The target was the polymer-forming cytoskeletal protein from Porphyromonadaceae.

Target sequence: MAKEKETENIFNLLNEGLTLEGDLQTDKDIRINGTLKGNMTTNGKIIIGPVANITGQTKAPYIEIFGKLTGNIISEGSVILKSKSIIEGTIVTHTLIVEPGAQFNGECKMIDKKKAEPQPPQAPLKK

Starting minibinder sequence: GKKFEEDIILTVTDEDGEEHEVPLHVIKEEKDKGYNFIFTYDSPEFADEVFKFANELMEKFKKQ

The two are predicted to dock like this:
């Protein structure tokens, strides 16, 4: 009897010879280990695995990247660039964490929750 | 390499038991070490079922 499930709230694409072209919109957490050309949006977490190759816009409150992403990343919460990740493009987020060994080529803009008041300087961005 | 294209319909059953047809455009490209597959779809809410189908199809072609 196999009652154990891979969580139904996770997408899992494991083959580097497989490309999906299309948008992904869900309330579930997303885990991708293959190639996606399109936009990803969720209210959950996005984890881009070590062999994944993503092109397009990625939007979620929490995004953790082990693999490669080219395009725009938008998060109201946290974006975490893990060791050996390769990111090209733009990151807009409240918090950016860059581990040693991550490669980021592009721009980062910090989200500001208060538009009517002066803000303290943004935290320094580590390379 | 050689490229073959095909349109297929994937049938997906939702949580309410309703069936939905998800059109897919499939490109199969011959490579030195097997095949590359490209699946194009226009139903973001059924992307997880497209992922499952794509993985299953890839497994079938590994037997060759």
């Amino acid at each position: 009897m196999a009652k154990e499930k891979e969580t139904e709230n996770i997408f899992n694409l494991l083959n580097e010879g497989l490309t999906l072209e299309g948008d992904l919109q869900t309330d579930k957490d997303i885990r991708i280990n293959g190639t996606l050309k399109g936009n990803m949006t969720t209210n959950g977490k996005i984890i881009i695995g070590p062999v994944a190759n993503i092109t397009g816009q990625t939007k979620a409150p929490y995004i953790e990247i082990f693999g490669k992403l080219t395009g725009n990343i938008i998060s109201e919460g946290s974006v975490i660039l893990k060791s050996k990740s390769i990111i090209e493009g733009t990151i807009v987020t409240h918090t950016l964490i860059v581990e040693p060994g991550a490669q980021f080529n592009g721009e980062c803009k910090m989200i500001d929750k208060k538009k009517a008041e002066p803000q303290p300087p943004q935290a320094p961005l580590k390379k | 390499g050689k490229k073959f294209e095909e349109d297929i319909i994937l049938t997906v059953t939702d949580e309410d038991g309703e069936e939905h047809e998800v059109p897919l455009h499939v490109i199969k490209e011959e490579k030195d070490k097997g095949y590359n597959f490209i699946f194009t779809y226009d139903s973001p809410e059924f992307a997880d079922e497209v992922f499952k189908f794509a993985n299953e199809l890839m497994e079938k072609f590994k037997k060759q």

Every structure and every effect on binding described here was predicted by computation, not measured.

The first variant made the change F37L in the binder's third strand, where F37 formed backbone hydrogen bonds with target G17 and T19. Predicted binding was essentially unchanged, and the starting design remained the baseline. L37 kept those bonds and rested against target L18. Backbone pairing between strands probably did not need an aromatic ring here.

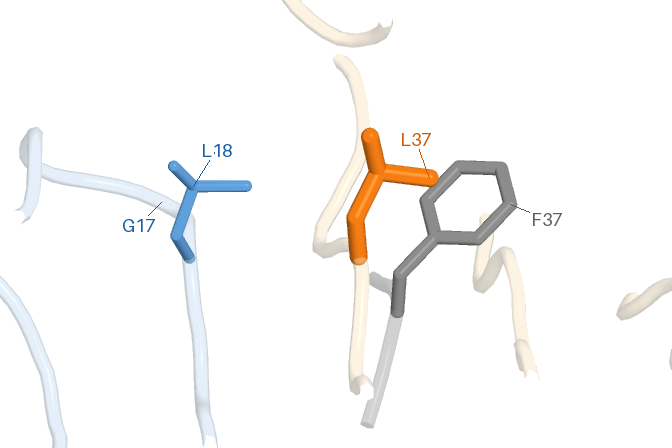
F37L beside target G17 and L18, with the old side chain gray, the new one orange and target residues blue. Here and below, any dashes link polar atoms that lie close in one sampled model; the text counts only contacts that most of the models share.

Next came two binder loop changes, P44Y and K62N. P44 had lain against target D23, while K62 only grazed target N15. The pair was predicted to impair binding and was dropped. No reliable bound arrangement emerged. Losing proline's rigidity may have loosened its loop, though the two effects could not be separated.

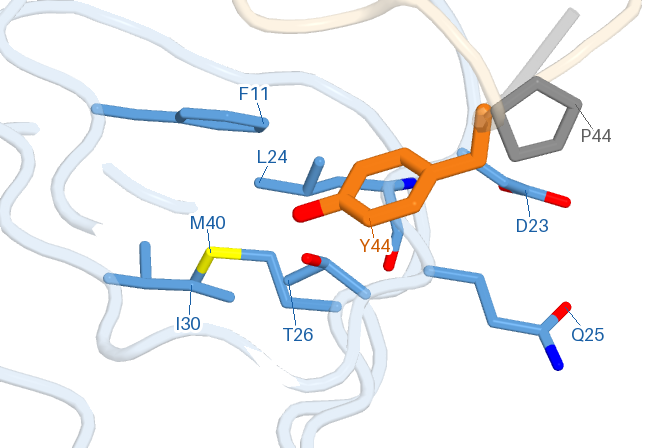
P44Y overlaid on the baseline pose, near target D23, L24 and Q25.

Y35Q, at a third-strand position that brushed target G17, was combined with P44T, opposite target D23. This variant was less likely to bind, by the model, and could not be placed with confidence. Since Y35 made so little contact, the missing proline was a plausible cause, although the tyrosine might have supported the binder's own fold.

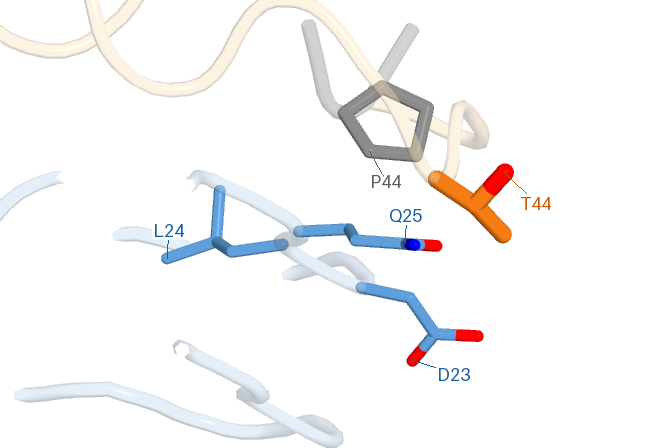
P44T with target D23, L24 and Q25.

E45S and A47L altered a loop residue that skimmed target Q25 and a helix residue that sat against target L24. The modelled interface deteriorated, leaving no dependable contacts to inspect. Leucine may have been too bulky for the space where the binder's helix approached the target.

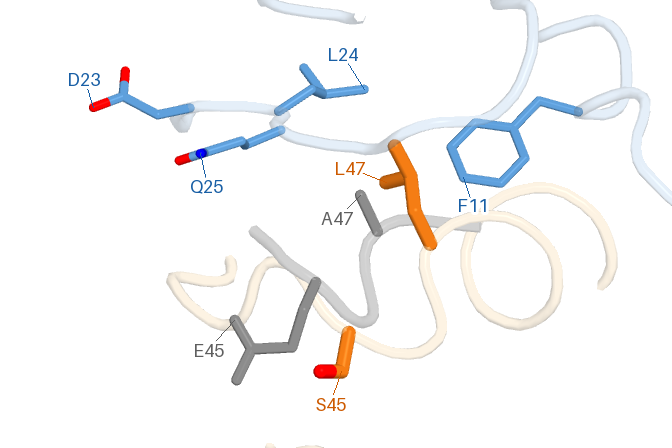
A47L and E45S near target D23, L24 and Q25.

F39Q was paired with P44I. Binder F39 had contacted target L18 and L20 while its backbone bonded to T19 and E21, and P44 had met target D23. The changes were expected to reduce affinity, and the binder's placement was uncertain. A polar amide would suit those leucines poorly, but replacing the proline could also have been responsible.

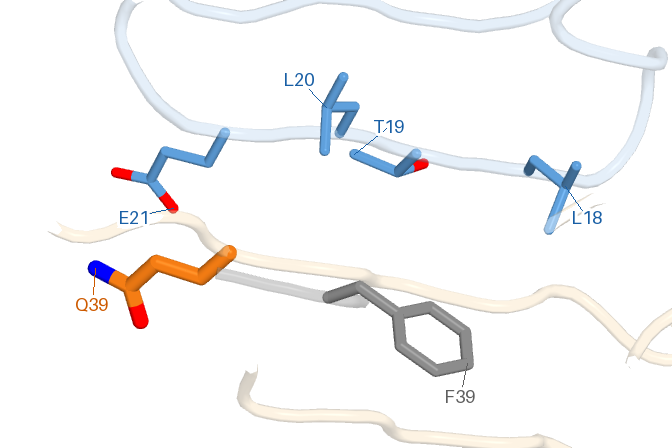
F39Q opposite target L18, T19, L20 and E21.

Another variant joined I38L, at a strand residue lying across target T19 and E21, with P44N, beside target D23. The result was a predicted loss, with no trustworthy complex. Every proline replacement had now accompanied a setback, which suggested that the ring shaped the loop, although none was tested alone.

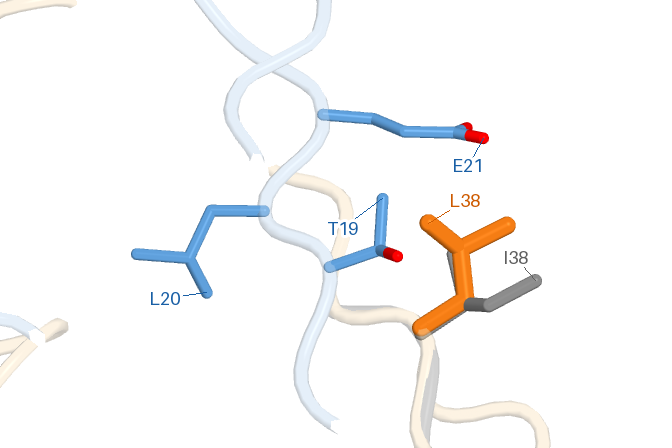
I38L superimposed on the baseline pose, with target T19, L20 and E21.

F51G removed a helix side chain that had nestled among target F11, L13, L20 and I32. It was predicted to impair binding, so the starting design still stood. No convincing pose was found. Glycine probably left this hydrophobic patch uncovered, and its flexibility may also have weakened the helix.

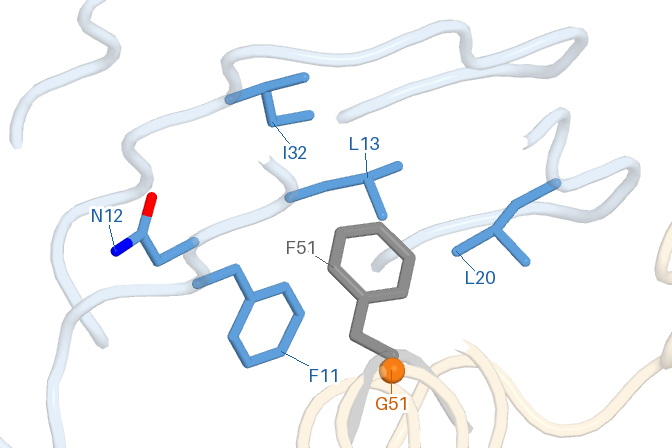
F51G laid onto the baseline pose, among target F11, L13, L20 and I32.

T40K and M58Q followed. On the binder's strand, T40 had touched and hydrogen-bonded to target E21; on its helix, M58 had leaned on target L18. Together they were expected to enhance affinity, and both entered the baseline. K40 lay against E21 without the hydrogen bond, while Q58 kept the L18 contact and bonded to the backbone of target E16. Neighbouring contacts shifted too: binder F37 took over from F39 at target L18, Y41 reached target L20, and F51 exchanged target F11 for N12. A positive charge beside glutamate, the new backbone bond, or both could have helped.

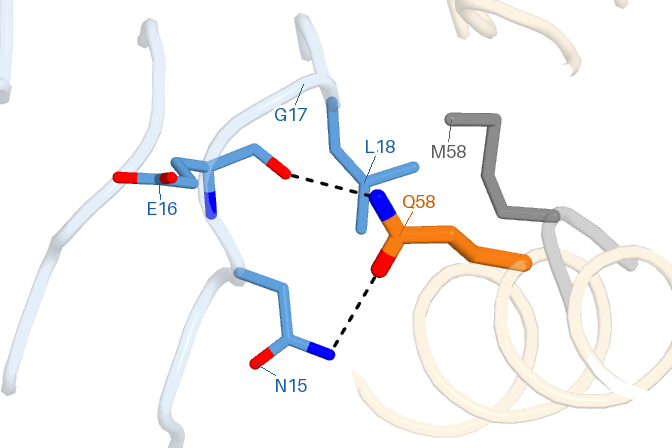
M58Q with target N15, E16, G17 and L18.

D48L and A54R both fell in the binder's helix. In the updated baseline, D48 contacted target N12, and A54 lay just within reach of target L18 and L20. The predicted loss was large, and neither change was kept. The contacts could not be resolved, but a long, charged arginine seemed a poor match for a narrow space facing leucines. D48L may have added to the cost.

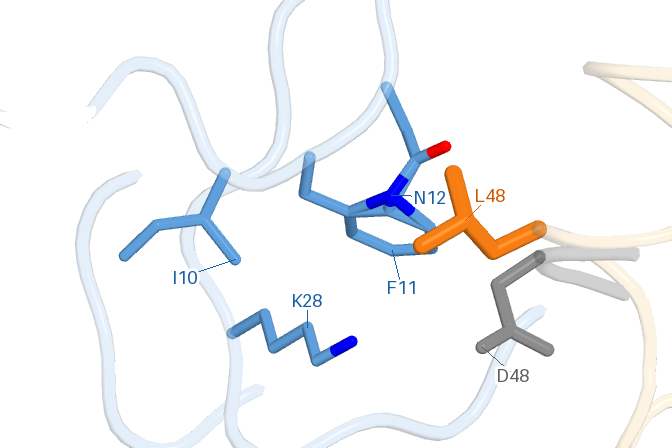
D48L overlaid on the baseline pose, near target F11, N12 and K28.

K40R and A47M replaced the binder residues resting on target E21 and L24, respectively. By the model, binding became less likely, and no firm pose resulted. Arginine preserved the positive charge, so crowding at position 47, as suspected with leucine, was the simpler but unproven explanation.

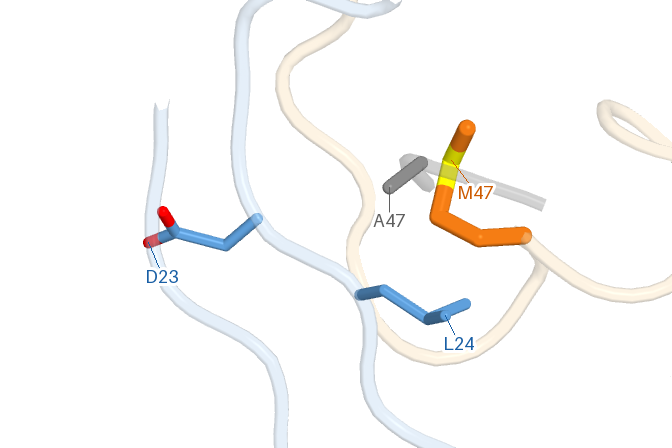
A47M beside target D23 and L24.

D48A, made alone, shortened the helix residue that met target N12. Expected affinity stayed about level, and the baseline was retained. A48 only brushed target N12 and L24, while binder N55 gained contact with target N15. The carboxylate apparently contributed little in this setting.

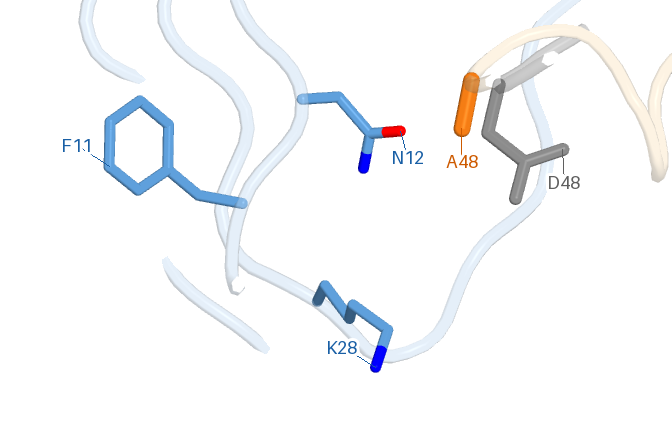
D48A with target F11, N12 and K28.

F37Q and F39L exchanged two aromatic residues on the binder's pairing strand, whose side chains had covered target L18 and L20, respectively. The modelled interface deteriorated sharply, and no credible complex formed. Leucine had been tolerated at position 37, so glutamine's polarity was a likely problem, perhaps compounded by removing both rings at once.

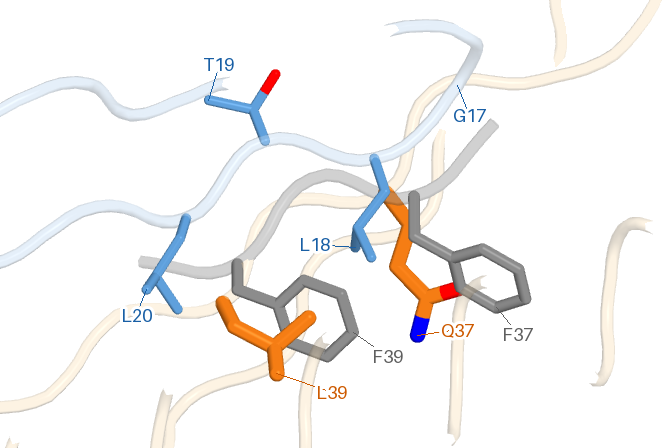
F37Q and F39L opposite target G17, L18, T19 and L20.

F37Y came with N55I. Binder F37 had sat against target L18, and N55, on the helix, had hydrogen-bonded to the backbone of target L13 and N15. This combination was expected to reduce affinity and was set aside. Its pose was uncertain, but isoleucine's side chain could not have supplied those bonds, and tyrosine's hydroxyl may have been unwelcome near L18.

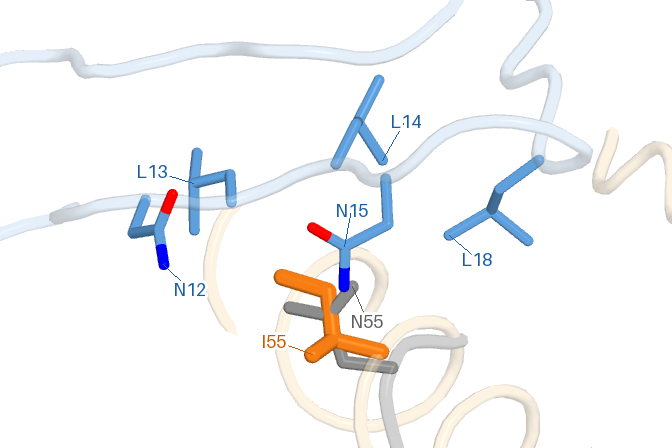
N55I near target L13, L14 and N15.

D48A then returned alongside F51M. Binder D48 had touched target N12, and F51 had spanned target N12, L14, L20, L24 and I32. A predicted gain made this the new baseline. A48 again made only light contact, whereas M51 gave up target I32, picked up L13 and kept the rest. Because D48A alone had been neutral, the benefit probably came from methionine, by itself or together with the alanine. Its flexible hydrophobic chain may have fitted the leucines better than a rigid ring.

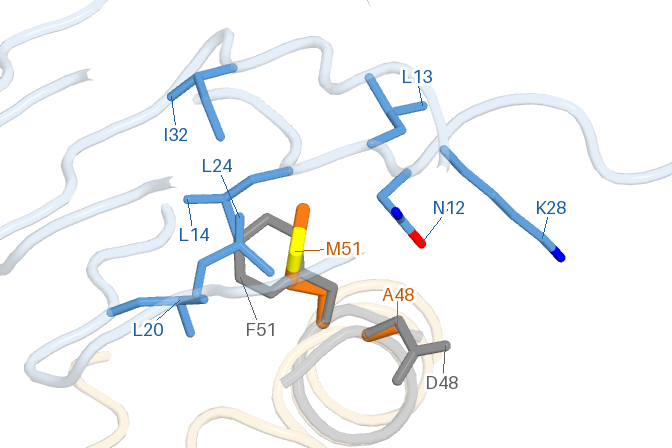
F51M and D48A with target N12, L13, L14, L20, L24 and I32.

N36T and Y41H lay toward opposite ends of the binder's pairing strand. N36 had hydrogen-bonded to target T19. Y41, in the adjoining loop, had stretched along target L20 through D23 and bonded to the backbone of E21 and D23. The variant was far less likely to bind, by the model, and lacked a reliable pose. The smaller histidine probably could not reproduce tyrosine's reach, although N36T may have shared the blame.

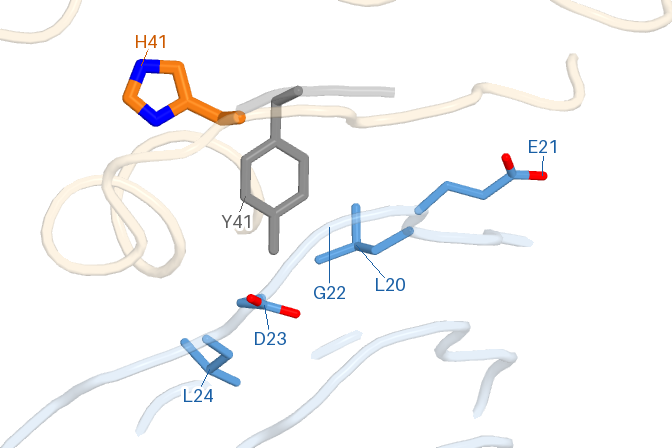
Y41H superimposed on the baseline pose, along target L20, E21, G22 and D23.

I38T was a single change at the strand residue facing target T19 and E21. It was predicted to improve binding and was carried forward. T38 touched the same residues, so the contacts did not explain the difference. Threonine may have kept isoleucine's preference for a strand while better suiting these polar neighbours.

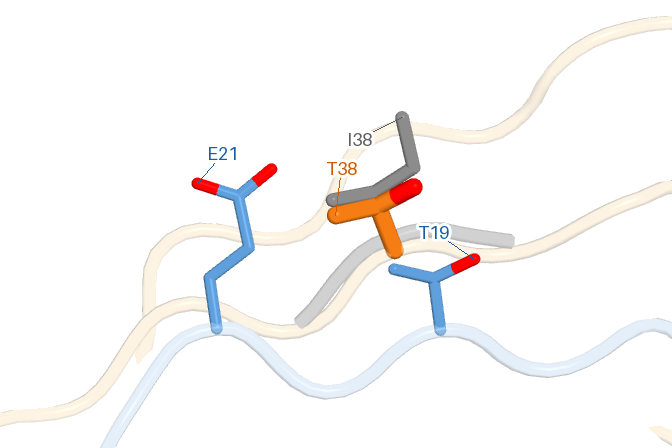
I38T opposite target T19 and E21.

F39L was revisited with A47G. Binder F39 had contacted target L20, and A47 had rested on target L24. The modelled interface improved, and both changes joined the baseline. L39 kept its backbone bonds to target T19 and E21 but lost the L20 contact, G47 only skimmed target L20, D23 and L24, and binder M51 no longer met target L24. These thinner contacts offered no direct explanation. Smaller residues may have let the strand and helix settle more comfortably, but neither change could be credited alone.

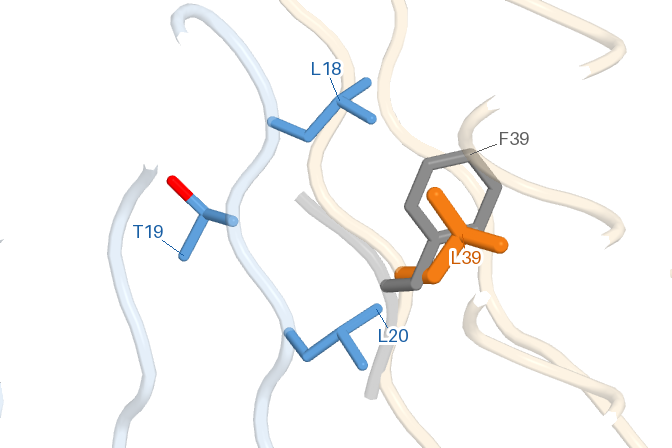
F39L beside target L18, T19 and L20.

That variant was the best overall, with a confidently modelled interface and a large predicted gain over the start. It carried I38T, F39L, T40K, A47G, D48A, F51M and M58Q.

Final minibinder sequence: GKKFEEDIILTVTDEDGEEHEVPLHVIKEEKDKGYNFTLKYDSPEFGAEVMKFANELQEKFKKQ

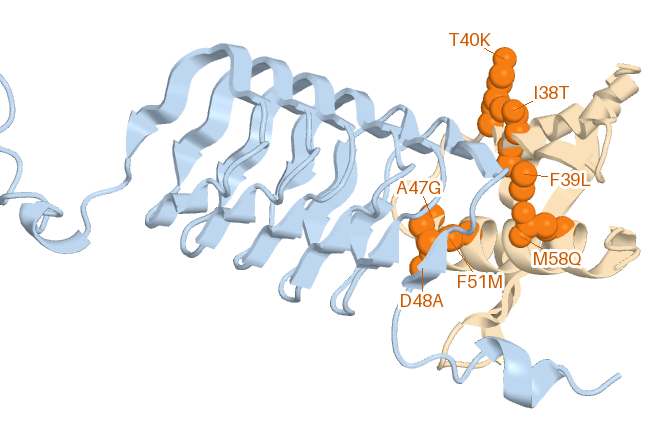
The final complex, with the target pale blue, the binder pale orange and side chains that differ from the start as orange spheres.

The predictions favored a binder that paired its backbone at positions 37, 39 and 41 with target G17, T19 and E21. Side chains along that binder strand alternated in character: phenylalanine or leucine at 37 and 39 on the side of the target's leucines, and threonine at 38 and lysine at 40 toward its polar T19 and E21. Binder Y41 and P44 continued the interface around target D23. On the helix, the preferred design placed a flexible hydrophobic residue at 51, amides at 55 and 58 to bond with the target's backbone, and small residues at 47, 48 and 54.

Among things to avoid, only glycine at binder position 51 produced a predicted loss by itself. Paired changes argued more tentatively against replacing Y41, P44 or N55, putting glutamine at 37 or 39, and adding bulk at 47 or 54.